# An antibody Fv against biotin carboxyl carrier protein

The target is the biotin carboxyl carrier protein of bacterial acetyl-CoA carboxylase.

Target sequence: MVVPEDEAAQNASLIKSPMVGTFYRSPTPDAPPFIQVGSIVQPDTIVCILEAMKVMNEIKAGLHGKVTEILAENASPVEFGQPLFRLGPV

Starting Fv, numbered sequentially along each chain: VH: QVHLQQSGAELMKPGASVKISCKATGYIFIYYEIEWVKQRPGHGLEWLGEIRVFFGKSHYNEKFKGKATFTTDTSSNTAYMQLSSLTSEDSAVYYCSREDGWTGESYWGQGTSVTVSS VL: DIVMTQATPSIPVTPGESVSISCRSNKSTVKGDGDNALYWFLQRPGQSPRLLIFRDDERGSGVPDRFSGSGSGTAFTLRISRVEAADVGIYFCLQQVGNWSTFGAGTKLELK

Modelled complex:
């Protein structure tokens, strides 16, 4: 099956999980999310926490852009390479 | 250097409560769990439970629910375990530990002896 | 309920000898699951426990390569080659299943 060109372009503008773990959107359970749709991120912006192997890991955006979609569910497992956020033009 | 420093030995009477501290240095306290372990003389190790410091949420071994309570003070990087309604069966050495499942780094406190006299 | 069994409470050993310590679980776990893992600890007399093996077969930081872990599912083995006097103590396995952990009763390694 041929991958659509718009899907390939969208994959190039994705923040993906660097590890297997549990995805959390907020710095604490009751705090607002690190980012939301409409947020502008820089490569060093913390976008989420991934919990794995008894450690909480801050995840940086690694890209510059504006968040257009949240692709992972809070408190849910994610896999290596799984899309977490989609970015668009600022 | 990662280090876990526990409070000193406690001599307690039956029915009392005791609170043991575990001060963490050398790492980001809220990013790791603290585990608590009990060891009676001549017995093996018993896992009491853990506190996920990031969430302030504890998971207890069912055997010790109601006996042990875990708390933290993130301003002082200190974990606490309180033992309530002490009996002679609570006489033991208690350890705190911090594990890293990625690196295999493992740090344990020096142990806190609790002695419950009759 | 998970029960960890270390069937041998004590093993006498001569320095330079190789030994194996067994640990069995009453519940099979899926190898490679991040929430299910087996650990080995050594506690020397008068000391806090020290991690030897994590995630079934990986050596902890600073652990000599003469320690090795193996096994999966319900049966696990810690092997110690060329035992040294410093290896004397009690060896505990620990199984993590989700948010729960359970120690085995321990196997004491002592010099003949």

All structures and effects on binding described here are computed predictions, which only experiment could confirm.

## CDR-H1 and CDR-H2 beside target Met56

Step 1, heavy-chain Y31F in CDR-H1, is predicted to destabilize the complex relative to the starting design, which serves as the reference. Tyr31 lies against target Met56 and Glu58, with a backbone-to-backbone hydrogen bond to the former and another hydrogen bond to the latter. Phenylalanine keeps the ring but lacks the hydroxyl, so the bond to Glu58 may matter. The variant cannot be placed reliably, which leaves that explanation tentative.

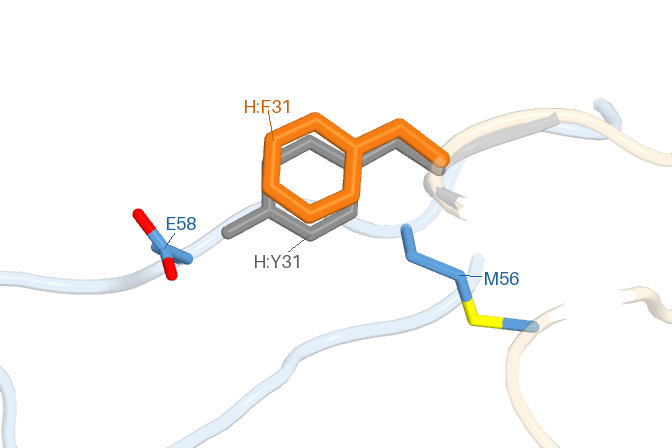
Heavy-chain Y31F near target Met56 and Glu58, with the old side chain gray, the new one orange and target residues blue. Throughout, dashed lines are the polar contacts of just the one model drawn; the text follows the consensus of the predictions, so the two can differ.

Step 2 tries heavy-chain Y31N, and the predicted destabilization is large. Again the modelled arrangement is uncertain. Asparagine can form hydrogen bonds, but it is probably too short to reach target Glu58 as tyrosine does, and it offers no ring to cover target Met56.

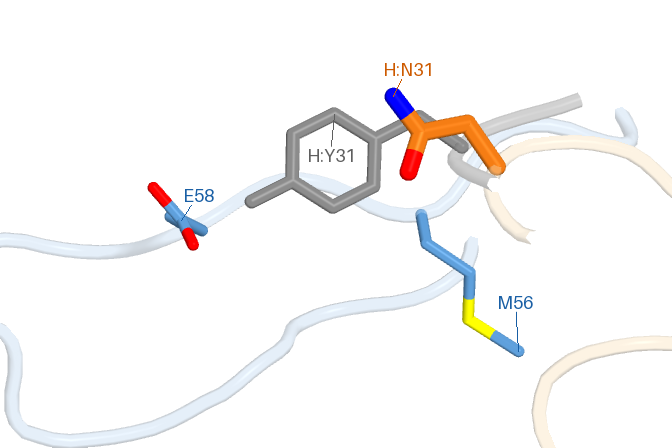
Heavy-chain Y31N with target Met56 and Glu58.

In step 3, heavy-chain F55M in CDR-H2 scores about level with the reference and is not retained. Phe55 rests against target Tyr24, Pro29 and Met56. Methionine keeps Tyr24 and Pro29 but loses Met56, while heavy-chain Phe54 gains contact with target Tyr24 and heavy-chain Arg52 with target Glu51. A flexible nonpolar side chain seems an adequate substitute here.

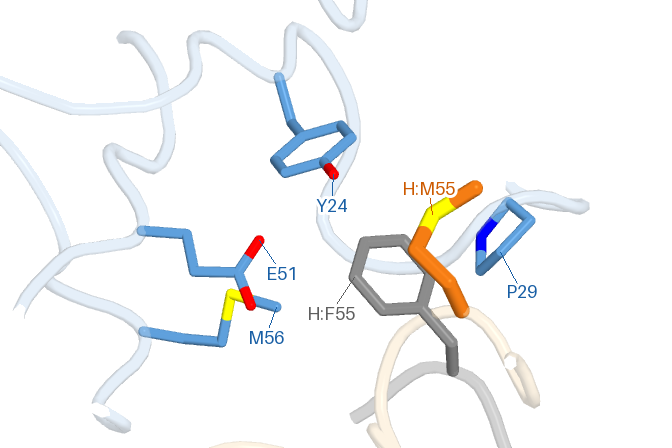
Heavy-chain F55M among target Tyr24, Pro29, Glu51 and Met56.

Heavy-chain Y31M, step 4, is inferior by the score. Methionine preserves the backbone bond and side-chain contact with target Met56 but gives up Glu58. Heavy-chain Glu50 also loses its salt bridge to target Lys54, and gains elsewhere, including light-chain Asp35 bonding to the target Met53 backbone, apparently do not compensate. Together, these replacements suggest that position 31 needs both the ring and the hydroxyl, and Tyr31 stays.

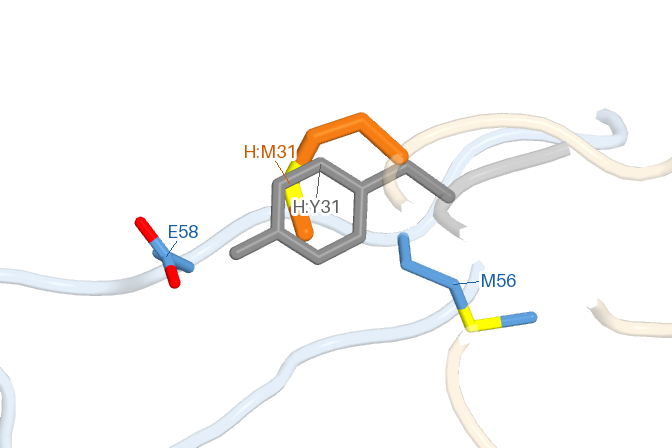
Heavy-chain Y31M beside target Met56 and Glu58.

## CDR-H3 and CDR-H2 along the target surface

Step 5, heavy-chain G101W in CDR-H3, is predicted to stabilize the complex greatly, and the variant becomes the reference. Gly101 makes a backbone hydrogen bond with target Met53, whereas tryptophan only grazes target Lys54. Heavy-chain Trp102 loses its contact with target Met19 and its bond to the target Ala52 backbone. Meanwhile, heavy-chain Arg52 settles against target Lys54, and heavy-chain Glu33 no longer sits close to the like charge of target Glu51. The new ring's contacts hardly explain the gain; relief of repulsion or a less flexible loop may contribute.

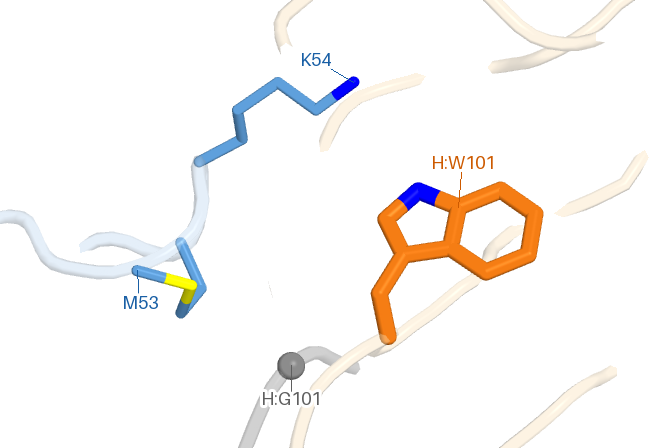
Heavy-chain G101W near target Met53 and Lys54.

With step 6, heavy-chain F54L in CDR-H2, the design becomes far inferior by the score. Phe54 fits a largely nonpolar patch formed by target Pro27, Thr28, Pro29, Ile49 and Met56. Leucine is also hydrophobic, but its smaller, branched shape may not span this surface as a flat ring does. The variant's placement is too uncertain to show which contacts survive.

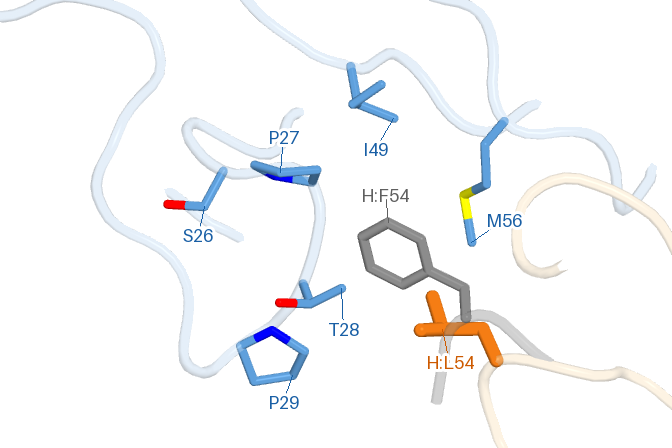
Heavy-chain F54L with target Ser26, Pro27, Thr28, Pro29, Ile49 and Met56.

Step 7 reverses a charge in CDR-H2 with heavy-chain R52E, which is predicted to destabilize the complex severely. Arg52 forms a salt bridge with target Glu51 and lies along target Lys54. Glutamate merely brushes Lys54 and cannot pair with the acidic Glu51. A new hydrogen bond from light-chain Asn99 to target Lys54 seems a poor exchange for the salt bridge.

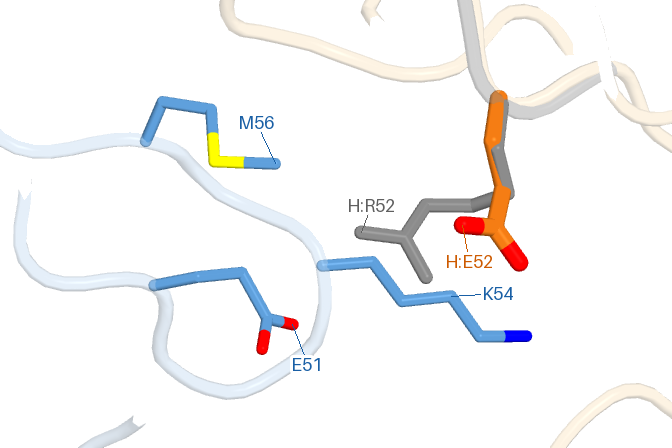
Heavy-chain R52E near target Glu51, Lys54 and Met56.

Heavy-chain F54Q in step 8 also brings a large predicted destabilization. Glutamine keeps target Met56 but loses the target's Pro27–Pro29 loop and Ile49. Since both a polar and a smaller nonpolar replacement fare badly, the breadth of the aromatic ring probably matters here. Phe54 remains.

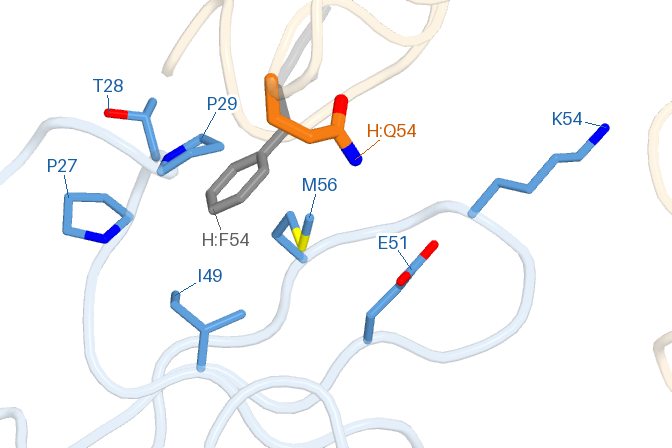
Heavy-chain F54Q with target Pro27, Thr28, Pro29, Ile49, Glu51, Lys54 and Met56.

Step 9, heavy-chain W102Q in CDR-H3, is superior by the score, and the design carrying both Trp101 and Gln102 becomes the reference. In the previous reference, Trp102 contacts only target Met53. Glutamine lies against target Ala52, Met53 and Val55 and hydrogen-bonds to Asn57. The slimmer side chain appears to fit this surface more closely while supplying an amide for a polar partner.

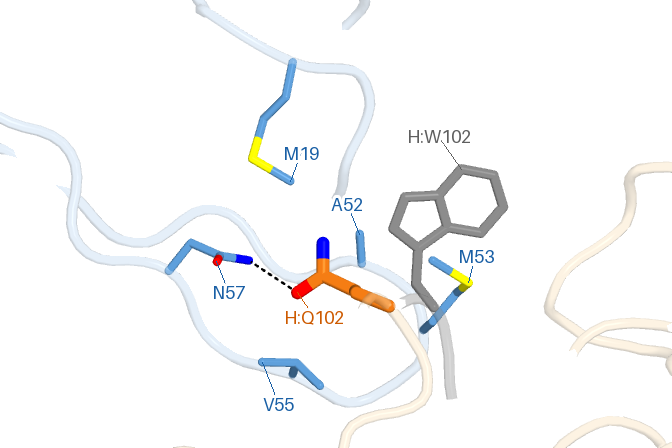
Heavy-chain W102Q among target Met19, Ala52, Met53, Val55 and Asn57.

## Around target Met53, Lys54 and Val55

In step 10, heavy-chain E33Y in CDR-H1 leaves predicted stability essentially unchanged, so Glu33 is kept. Tyrosine gives up glutamate's salt bridge to target Lys54 but still lies against that lysine, and it adds a hydrogen bond to target Glu51. Nearby, heavy-chain Arg52 bonds to target Tyr24 and leaves Lys54, while heavy-chain Phe55 trades target Met56 for Pro29. These exchanges seem to cancel.

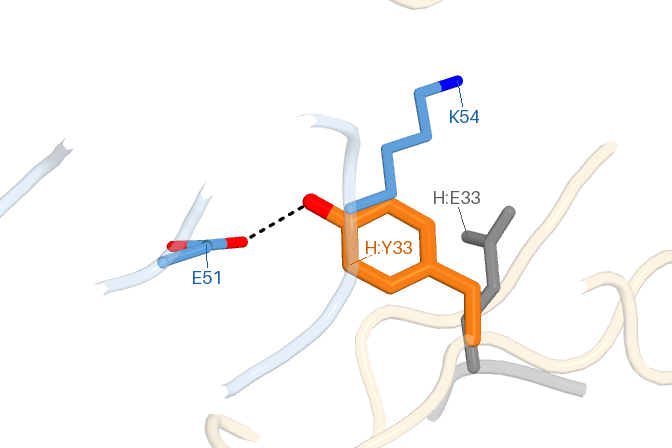
Heavy-chain E33Y beside target Glu51 and Lys54.

Step 11, heavy-chain W101A, is neither superior nor inferior by the score. In the current reference, Trp101 contacts target Met53 and Lys54; alanine keeps only Met53. The large ring is thus apparently dispensable, and the gain in step 5 may owe more to replacing glycine than to adding tryptophan, although the neighboring position 102 has changed since then. Trp101 is carried forward.

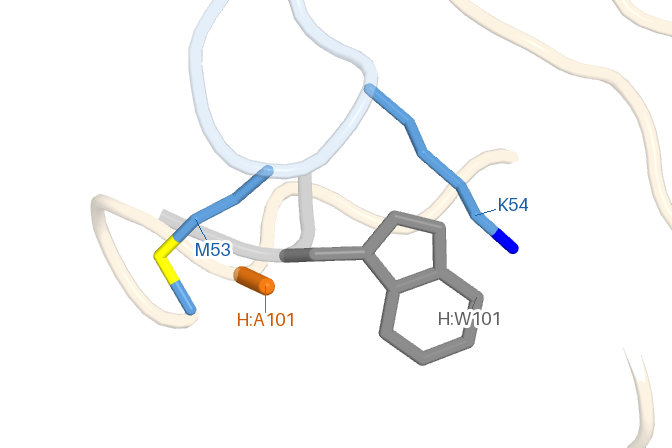
Heavy-chain W101A near target Met53 and Lys54.

Light-chain G34P in CDR-L1, step 12, has no clear effect on predicted stability. Glycine just skims target Met53, and the proline ring makes fuller contact with it. This extra nonpolar contact seems to be worth little, and the change is not adopted.

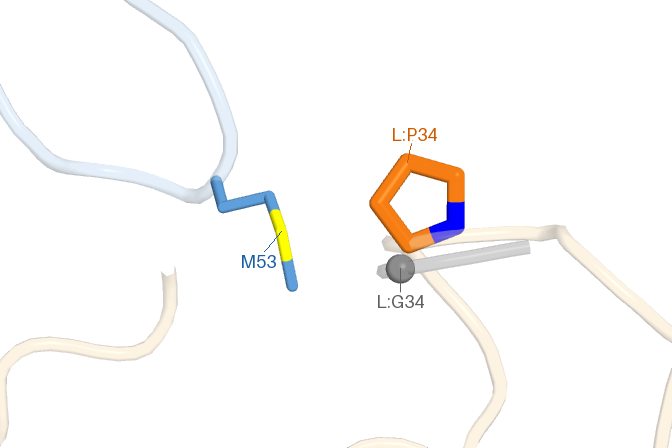
Light-chain G34P next to target Met53.

Step 13 introduces heavy-chain D100N in CDR-H3 and ties with the reference, which stands. Aspartate and asparagine both make only glancing contact with target Val55. They are similar in shape, so the result suggests that the negative charge is not needed.

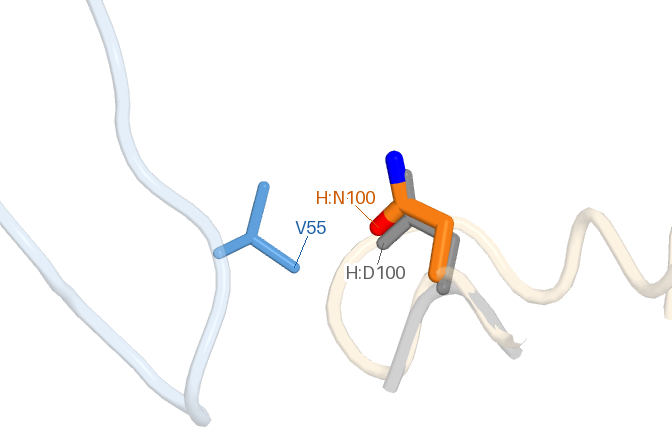
Heavy-chain D100N beside target Val55.

In step 14, heavy-chain R52N is predicted to destabilize the complex sharply. The short, neutral asparagine loses both the salt bridge to target Glu51 and the contact with target Lys54, and finds no lasting partner, although heavy-chain Phe55 gains target Pro29. Repulsion alone therefore seems insufficient to explain step 7: arginine's own reach and positive charge probably count.

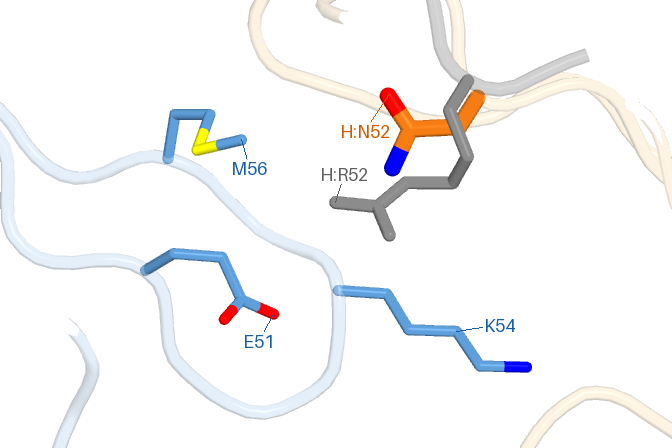
Heavy-chain R52N with target Glu51, Lys54 and Met56.

Step 15, light-chain N99H in CDR-L3, leaves the score about where it was. Histidine, like asparagine, sits at the fringe of target Lys54. Its ring adds no substantial interaction, and Asn99 is retained.

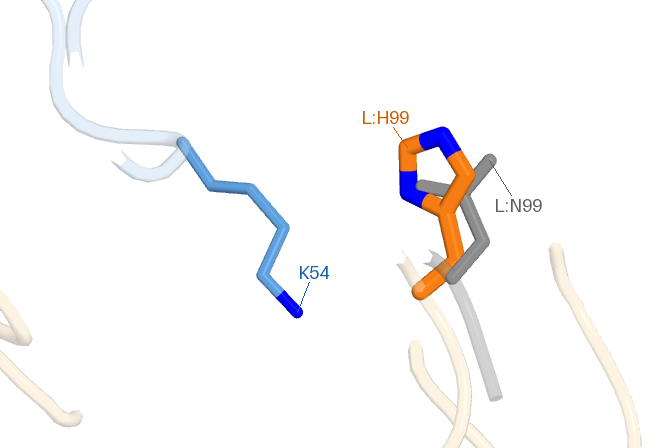
Light-chain N99H near target Lys54.

Heavy-chain D100V, step 16, is inferior by the score. Valine makes closer contact with target Val55 than aspartate does, but heavy-chain Trp101 loses target Met53. Since asparagine is tolerated, the missing charge is an unlikely cause. The branched, nonpolar side chain may instead disturb the shape of CDR-H3, so that a local gain costs a neighbor its contact.

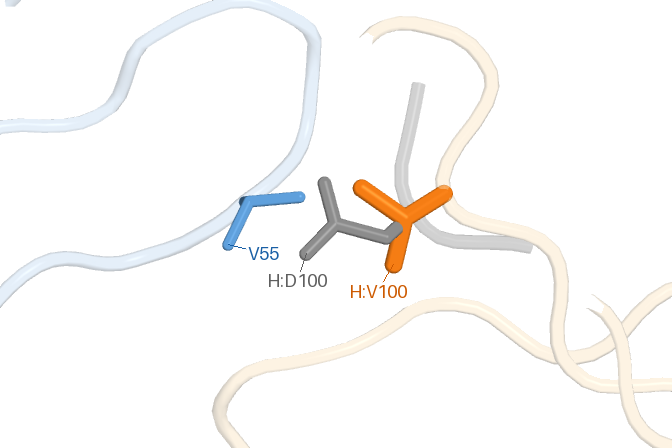
Heavy-chain D100V beside target Val55.

Step 17 makes the light-chain change N99Q, with no appreciable shift in predicted stability. The longer amide still only brushes target Lys54. As with histidine, this peripheral position seems indifferent to the exchange, and the reference holds.

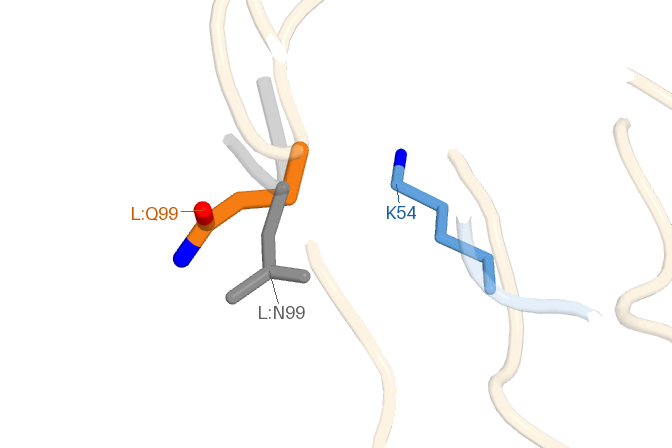
Light-chain N99Q near target Lys54.

## CDR-H2 beside target Tyr24

Step 18, heavy-chain F55Y, is predicted to destabilize the complex and is not kept. Tyrosine preserves phenylalanine's contacts with target Tyr24 and Met56, reaches target Glu51, and hydrogen-bonds to both Tyr24 and Glu51. Heavy-chain Ile30 also gains target Thr28. However, heavy-chain Phe54 loses target Pro27 and Ile49. Accommodating the hydroxyl may pull that sensitive neighbor off its patch, at a cost the new bonds do not repay.

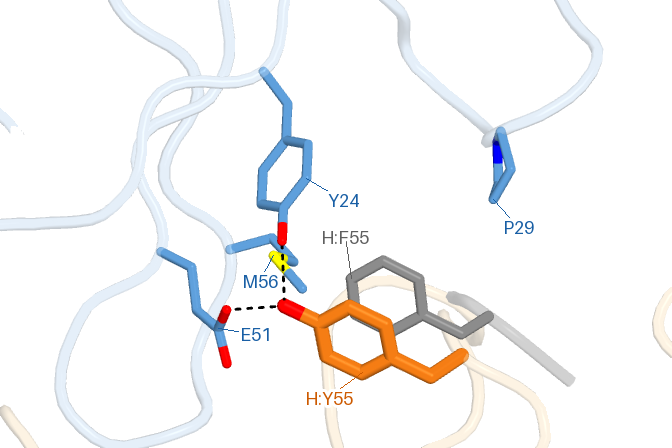
Heavy-chain F55Y among target Tyr24, Pro29, Glu51 and Met56.

## The resulting complex

The best design overall is the reference from step 9, carrying heavy-chain G101W and W102Q with the light chain unchanged. It is far superior to the starting design by the score, and its interface is predicted with confidence.

Final Fv sequence: VH: QVHLQQSGAELMKPGASVKISCKATGYIFIYYEIEWVKQRPGHGLEWLGEIRVFFGKSHYNEKFKGKATFTTDTSSNTAYMQLSSLTSEDSAVYYCSREDWQTGESYWGQGTSVTVSS VL: DIVMTQATPSIPVTPGESVSISCRSNKSTVKGDGDNALYWFLQRPGQSPRLLIFRDDERGSGVPDRFSGSGSGTAFTLRISRVEAADVGIYFCLQQVGNWSTFGAGTKLELK

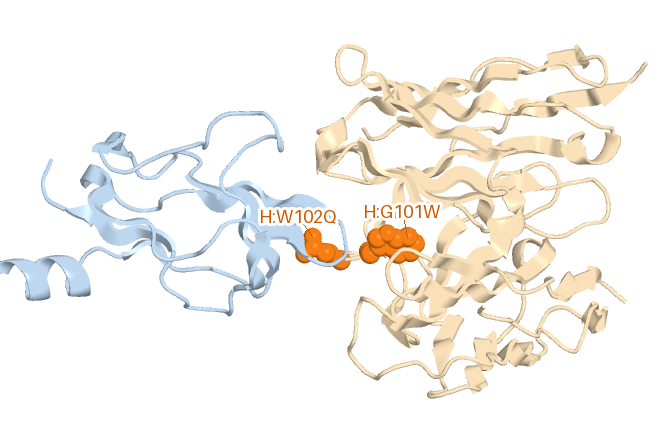
The whole final complex, with the target pale blue, the binder pale orange and the side chains that differ from the start as orange spheres.

## What the target asks of a binder

The predictions favor an interface carried mainly by the heavy chain. Position 31 is best served by tyrosine, which covers target Ile49 and Met56 and bonds to Glu58. Position 54 calls for phenylalanine's broad ring over target Pro27–Pro29, Ile49 and Met56, and position 52 for a long, positive side chain paired with target Glu51. Target Lys54 is held by heavy-chain Glu33 and Glu50 and the backbone of light-chain Gly98, although tyrosine can stand in for Glu33.

In CDR-H3, the predictions favor a small polar residue at 100, tryptophan or alanine at 101, and glutamine at 102 to reach target Asn57. Heavy-chain position 55 suits a nonpolar side chain, either phenylalanine or methionine. Light-chain positions 34 and 99 accept the changes tried without benefit.

The predictions argue against replacing heavy-chain Tyr31, Arg52 or Phe54, and against keeping glycine at 101. They also discourage heavy-chain Val100 and Tyr55, whose added contacts with the target come as a neighboring residue loses its own.